Q: The target is a LysR family transcriptional regulator from Bacteroidota.

Target sequence: MGSKLLSEEIKFNYKIWLSTADDKGILGDGKWQILKAIEEHGSLVAATKALGITYRRTWGDLKKIEEMVGFAILDKERGGKDGGKSSLTPEGKRLVEAFDQFHIKMDQHMEAAFIEFRRMVNTRK

Starting nanobody, numbered sequentially along the chain: QVQLQESGGGLVQAGSSLRLACAATGSTSGIDTMGWYRQAPGKQRGMVAIISKRGATLYADSVKGRFTISRDNAKNTVYLQMNSLKPEDTATYYCHAVNYYYRGGGLNRKRYWGQGTQVTVSS

The two are predicted to dock like this:
Amino acid sequence: MGSKLLSEEIKFNYKIWLSTADDKGILGDGKWQILKAIEEHGSLVAATKALGITYRRTWGDLKKIEEMVGFAILDKERGGKDGGKSSLTPEGKRLVEAFDQFHIKMDQHMEAAFIEFRRMVNTRK
Amino acid sequence: QVQLQESGGGLVQAGSSLRLACAATGSTSGIDTMGWYRQAPGKQRGMVAIISKRGATLYADSVKGRFTISRDNAKNTVYLQMNSLKPEDTATYYCHAVNYYYRGGGLNRKRYWGQGTQVTVSS
């Protein structure tokens, strides 16, 4: 009985996602990473190639998100050899930046909360 | 897979400046956020400043206006410029990094901590 109940090797995890009022998922951590990759690599095709995911499914998922949020996230395609030179709209860039800030703030709070949670579980008397 | 090494701590007089650096080595391509936490004797570890790969920042209220976090992505290094140091800034300062990676239909997170560097501010 001398050891802590929660060892220092135990970690916590969480997920963040946006949904409609009737609980339809819109945008979560996975799509956030995809949108960041589009900005980093300059196009959806390049991003999906870098992430090892399928272009067609990702494009379809992003179009559904656009319908749910009510604004375009991907620019209109101009065509090209790779078939998908879509990049983020200004609105899409703002969404990525805002979600990035959301993650930074949540990570800080979650670290603080987990420190307190571990202290509470491990405190004797 | 990621190692964080802090440097730049020391003993200084109140009102002085210090610059901390934290270099990340190993599998660093997936690191999204880096930052600094500190722990004073008898206190819990608390956030000081965080910076994302894209340059978004967050500061503890107690250091706003005095501390500036910055990042060199090419060197995988984060810096904390600490100006107008006060005795209450005395603490061990820990580098922190978060690697986000997409796998198996979900976002996975791996968090890393440095061993810490001591900052002591005398009155």

A: All structures and binding outcomes here are computational predictions, and none has been measured.

Q: What does T57I+V98L, in the binder's CDR2 and CDR3, do?

A: Predicted affinity rises sharply, and this mutant becomes the template, the design that further mutations build on. Position 57 keeps its backbone hydrogen bond to target Q101, while the longer L98 packs against target D107, which valine only grazed. Binder Y101 and Y102 also gain hydrogen bonds, to target K11 and D29 respectively. CDR3 may be better seated, but neither mutation can be credited alone.

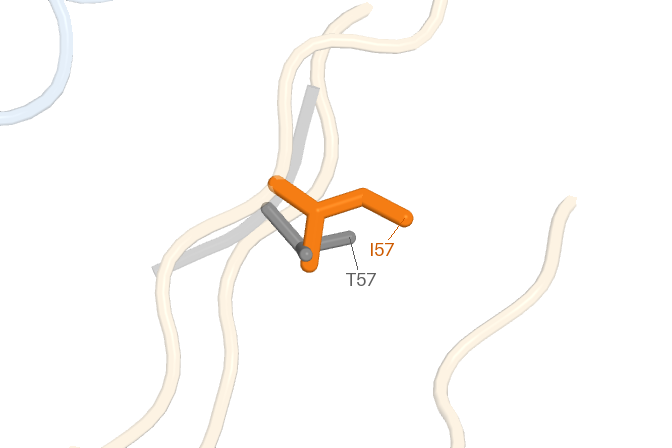
T57I is shown with the old side chain gray and the new one orange; target residues, blue in close-ups, are too distant to appear here. The close-ups each come from a single predicted structure, whose polar contacts are dashed; some don't hold up in repeat predictions, and the text doesn't count them.

Q: What about I51P+L107Y, in CDR2 and CDR3?

A: The modelled interaction gets much weaker, with no reliable binding pose. In the template, I51 hardly reaches target I104, while L107 rests on target D29, W32 and Q33. Proline may distort the strand leading into CDR2, though the tyrosine could contribute.

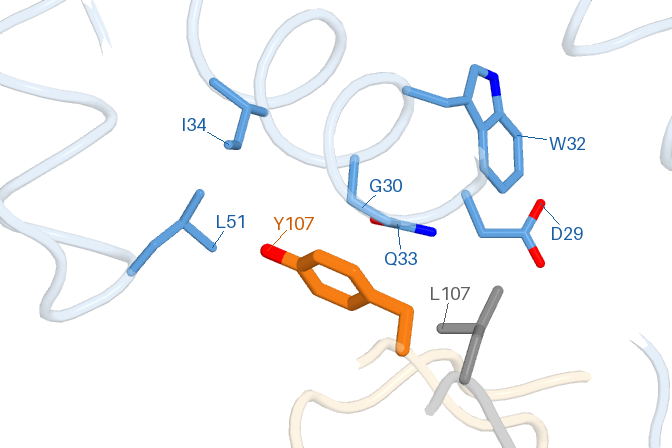
L107Y is shown with target D29, G30, W32 and Q33.

Q: And Y102A+R109Y, both in CDR3?

A: Predicted affinity is far lower, and the binder cannot be placed with confidence. Y102 had hydrogen-bonded to the backbone of target D29 and G30, while R109 lay against target Y14 and formed a salt bridge with target D107. Alanine lacks the hydroxyl for those bonds, and tyrosine lacks the charge for that bridge.

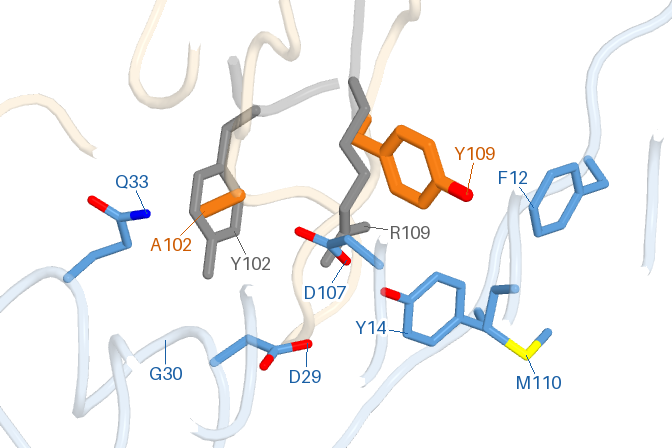
R109Y and Y102A appear with target Y14, D29, G30, Q33 and D107.

Q: How does L58V+R109W fare?

A: It is far inferior by the score, with no dependable pose. Valine shortens a CDR2 side chain that leaned on target K105. Tryptophan offers a broad surface but no charge to pair with target D107. Either loss could matter.

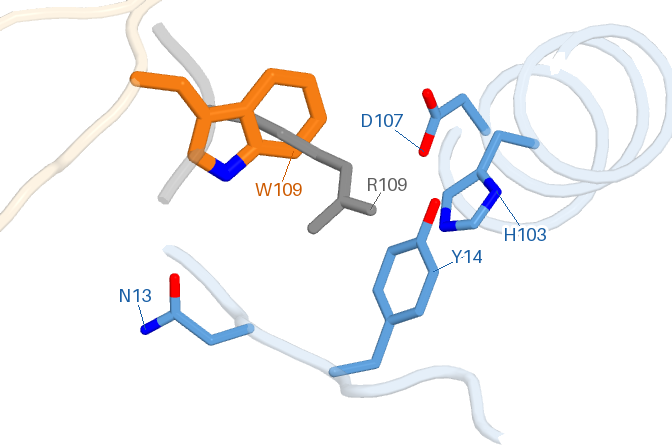
R109W, laid onto the template's pose, is shown with target N13, Y14, H103 and D107.

Q: What happens with R54Y+L107Y?

A: Predicted affinity falls. In CDR2, R54 had salt bridges to target E39 and D100; tyrosine instead packs on target E39, V96 and E97 and hydrogen-bonds to the last. Y107 loses leucine's contact with target D29 and W32, and binder Y102 loses its hydrogen bonds. The acidic patch around binder position 54 probably prefers a positive charge.

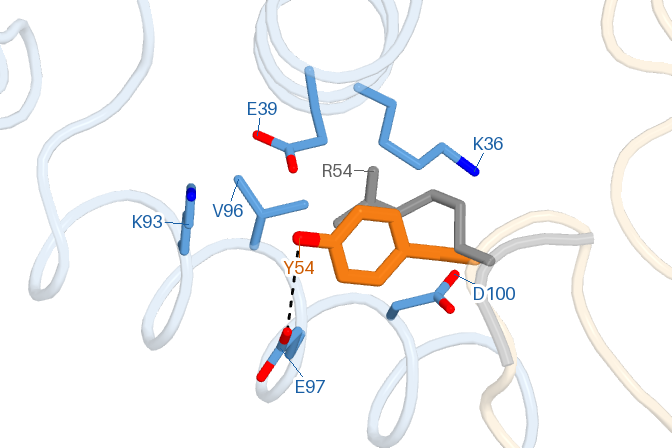
R54Y is shown with target K36, E39, V96, E97 and D100.

Q: And Y102S+L107Y?

A: The modelled interaction gets weaker. The small S102 makes no lasting contact where tyrosine reached target D29, G30 and Q33, and Y107 again misses target W32. Binder R109 gains a salt bridge to target D29, apparently too little to compensate.

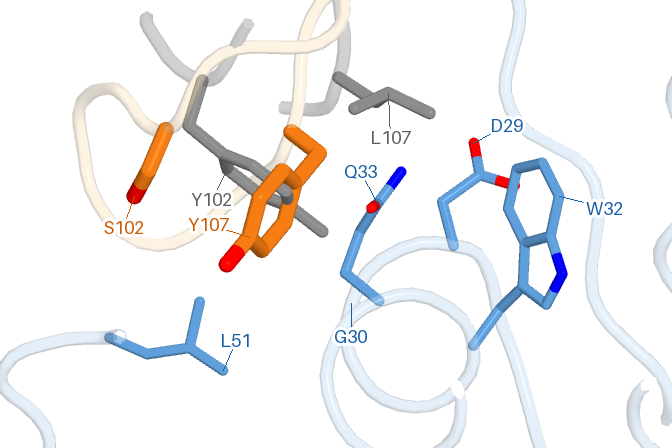
L107Y and Y102S appear with target D29, G30, W32 and Q33.

Q: What does Y100D+Y102K do to CDR3?

A: Predicted affinity falls steeply, and no trustworthy pose emerges. Binder Y100 had packed against target W32 and hydrogen-bonded to target D107. Both aromatic rings are now gone, and the new aspartate might also be repelled by target D107.

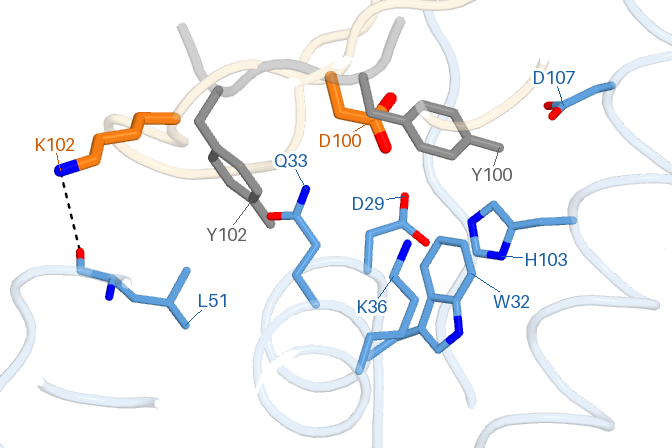
Y100D and Y102K are shown with target D29, W32, Q33 and D107.

Q: How about L98V+Y101S, in the same loop?

A: Predicted affinity is about the same, so the template stays. V98 gives up packing on target D107, and S101 drops the hydrogen bond to target K11. Neither contact looks essential, which cautions against crediting L98 alone for the earlier gain.

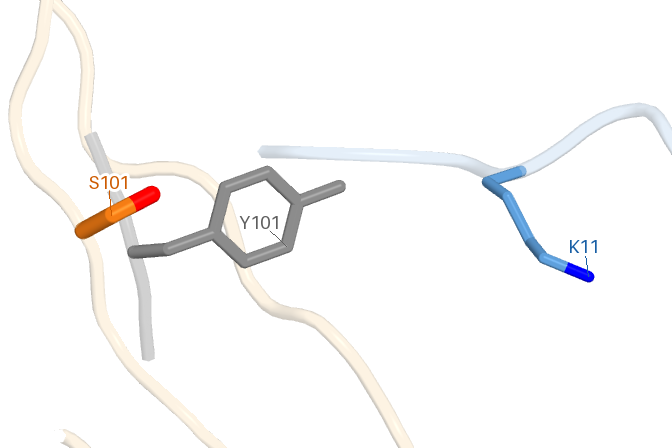
Y101S is shown with target K11.

Q: And N108V+K110Y, also in CDR3?

A: Predicted affinity is higher, making this the new template. V108, like the asparagine, only brushes target K11 and N13, and Y110 just reaches target K11. Binder Y101 and Y102 actually lose hydrogen bonds, so the contacts do not explain the gain.

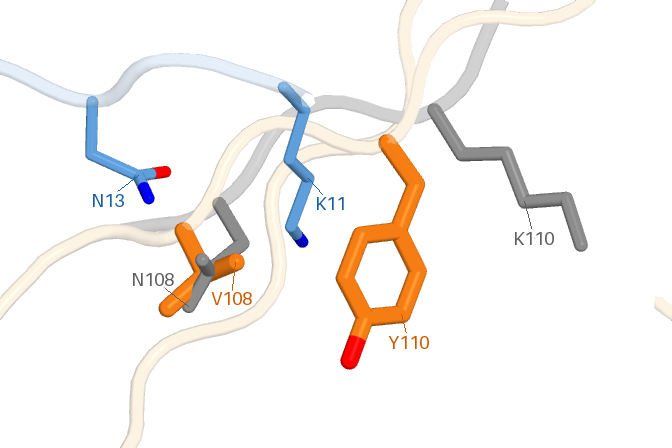
N108V and K110Y appear with target K11 and N13.

Q: What comes of I57L+L107Y?

A: It is about level by the score and is not kept. The bond to target Q101 persists, as suits a backbone contact. Here Y107 packs on target D29 and W32 and hydrogen-bonds to target K36, which loses its salt bridge with binder D32. Tyrosine can therefore be accommodated, and the earlier losses may owe much to its partner mutations.

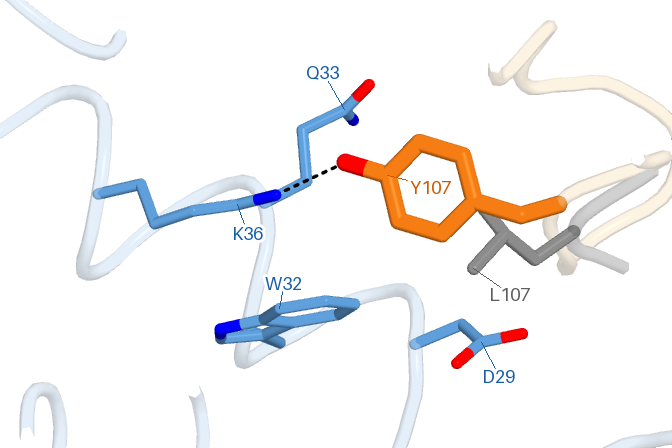
L107Y is shown with target D29, W32, Q33 and K36.

Q: What about L58E+R109F?

A: The modelled interaction gets far weaker, leaving the pose uncertain. Glutamate puts a charge where leucine packed against target K105 and Q108, and phenylalanine cannot form the salt bridge to target D107. Three different aromatic replacements for R109 now accompany large losses, though each comes with another mutation.

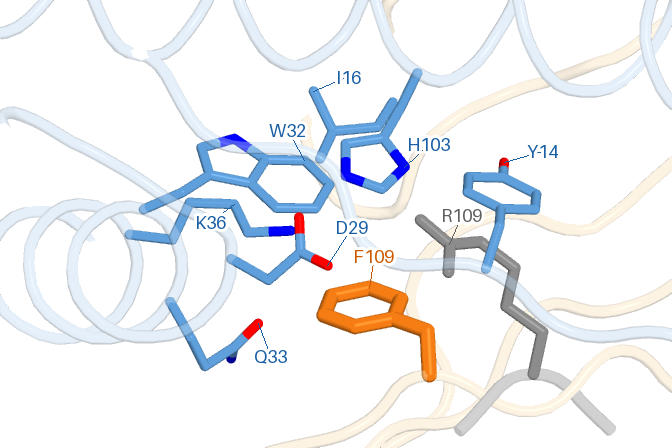
R109F appears with target Y14, I16, D29, W32 and H103.

Q: And R54K+L98V?

A: This mutant is inferior by the score. Lysine keeps the salt bridge to target E39 but not the one to target D100, while V98 and binder Y100 lose their hold on target D107. Since L98V was tolerated earlier, the likelier cause is losing arginine's broad charged group, which can span both acids.

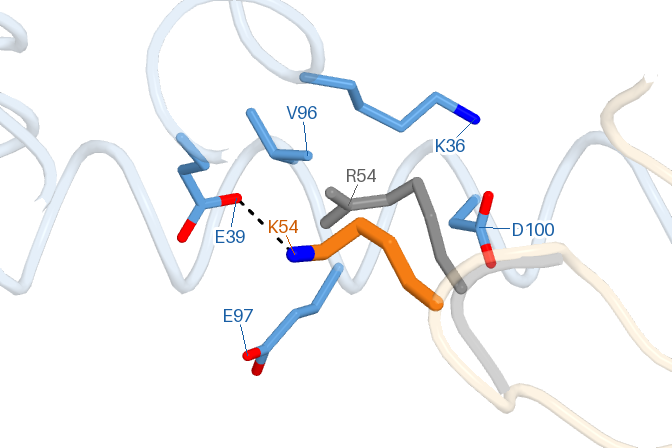
R54K is shown with target K36, E39, V96 and D100.

Q: How does I57T+L107N compare?

A: Predicted affinity is lower. T57 retains the backbone bond to target Q101. N107 hydrogen-bonds to target D29 and Q33 but leaves target W32, and binder R54 loses its bridge to target E39. Polar bonds may be a poor exchange for leucine's nonpolar packing, although reverting position 57 could also cost something.

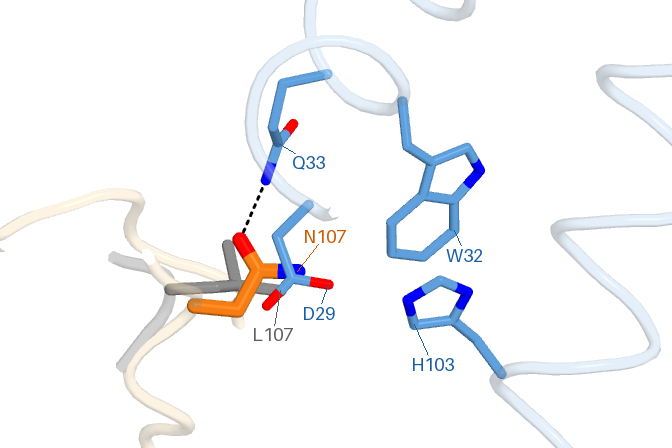
L107N appears with target D29, W32, Q33 and H103.

Q: What does I51S+L107R do?

A: Predicted affinity falls a long way. S51, like isoleucine, scarcely meets target I104. R107 abandons target W32 and Q33 for target H103 and a salt bridge with target D107, and binder Y100 also comes off target W32. That rearrangement may be costly, or I51 may support the binder's own fold, which would fit the proline result too.

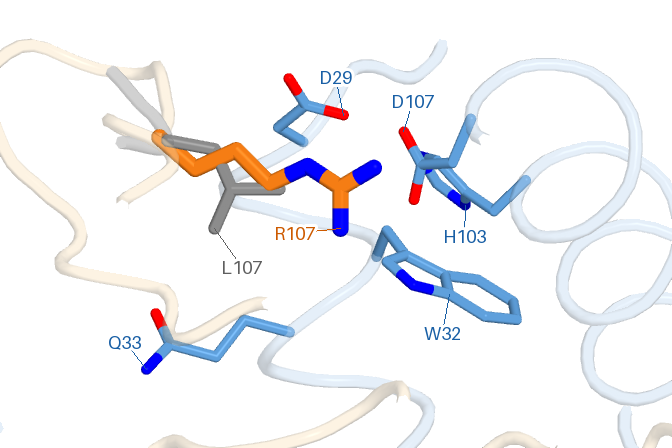
L107R is shown with target D29, W32, H103 and D107.

Q: And T33N+R111H, in CDR1 and CDR3?

A: The modelled interaction gets stronger, and this becomes the template. N33 packs against target I104, which threonine only skimmed. Binder S52 gains a hydrogen bond to target D100, and framework Y37 gains one to target Q108. H111 gives up arginine's contacts with target F12 and E111, so the gains along the target helix seem to outweigh that loss. The two mutations' shares are unresolved.

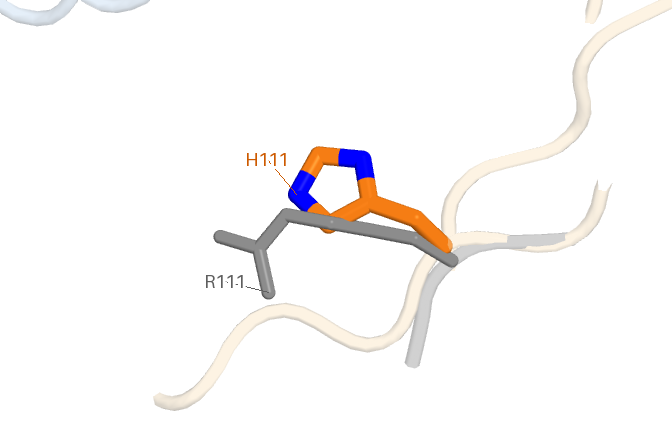
R111H is shown with the old binder laid onto the new pose and no target residue near enough to draw.

Q: What about Y101H+L107V?

A: Predicted affinity is essentially unchanged, and the template stands. Neither residue at binder position 101 holds a steady contact. V107 stays on target D29 and Q33 but loses target W32, while binder Y102 picks up target I34 and L51. Contact between binder position 107 and target W32 thus appears dispensable in this setting.

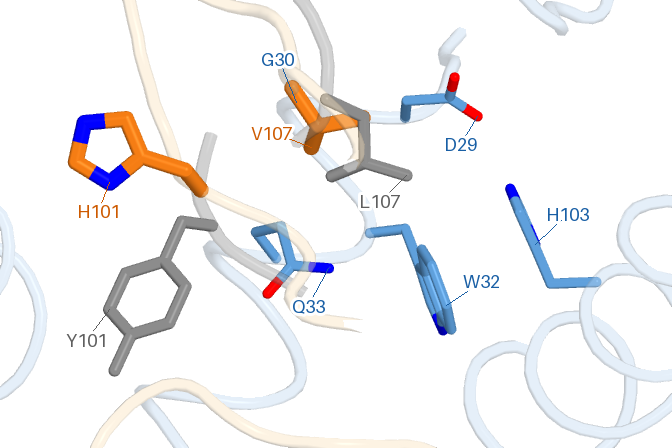
L107V and Y101H appear with target D29, G30, W32 and Q33.

Q: And N33V+I50Q, in CDR1 and CDR2?

A: It roughly ties by the score and is not carried forward. Both new side chains still lie against target I104, and Q50 trades packing on target Q108 for a hydrogen bond to it. These positions seem to accept either polar or nonpolar residues.

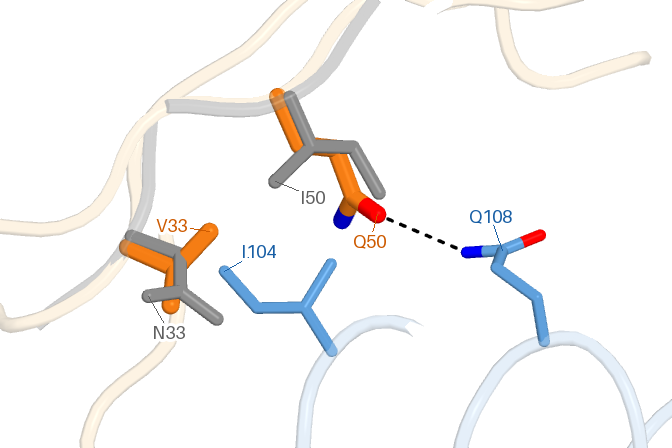
I50Q and N33V are shown with target I104 and Q108.

Q: Which design is best overall?

A: The one carrying T33N+T57I+V98L+N108V+K110Y+R111H. Its predicted affinity is far higher than the starting nanobody's, with moderate confidence in the modelled interface.

Final sequence: QVQLQESGGGLVQAGSSLRLACAATGSTSGIDNMGWYRQAPGKQRGMVAIISKRGAILYADSVKGRFTISRDNAKNTVYLQMNSLKPEDTATYYCHALNYYYRGGGLVRYHYWGQGTQVTVSS

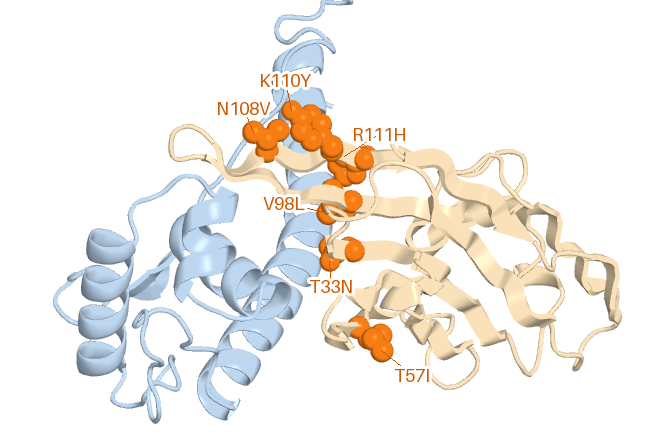
The whole final complex is shown with the target pale blue, the binder pale orange and the side chains that differ from the start as orange spheres.

Q: What does this target want from a binder?

A: The predictions favor arginines facing its acidic residues: binder R54 between target E39 and D100, and binder R109 against target D107 and Y14. They also favor tyrosines at binder positions 100 and 102, covering target W32 and the D29, G30 and Q33 patch. Leucine suits binder position 107, with valine or tyrosine tolerated in some combinations.

Along the target helix from Q101 to Q108, binder positions 33, 50 and 58 supply medium-sized packing side chains, and position 57 a backbone hydrogen bond. Binder position 101 appears permissive.

The predictions argue against replacing R54 or R109, removing the rings at 100 and 102, putting asparagine or arginine at 107, or disturbing I51 and L58 in the binder. Because the mutations all come in pairs, each single-position preference remains an inference.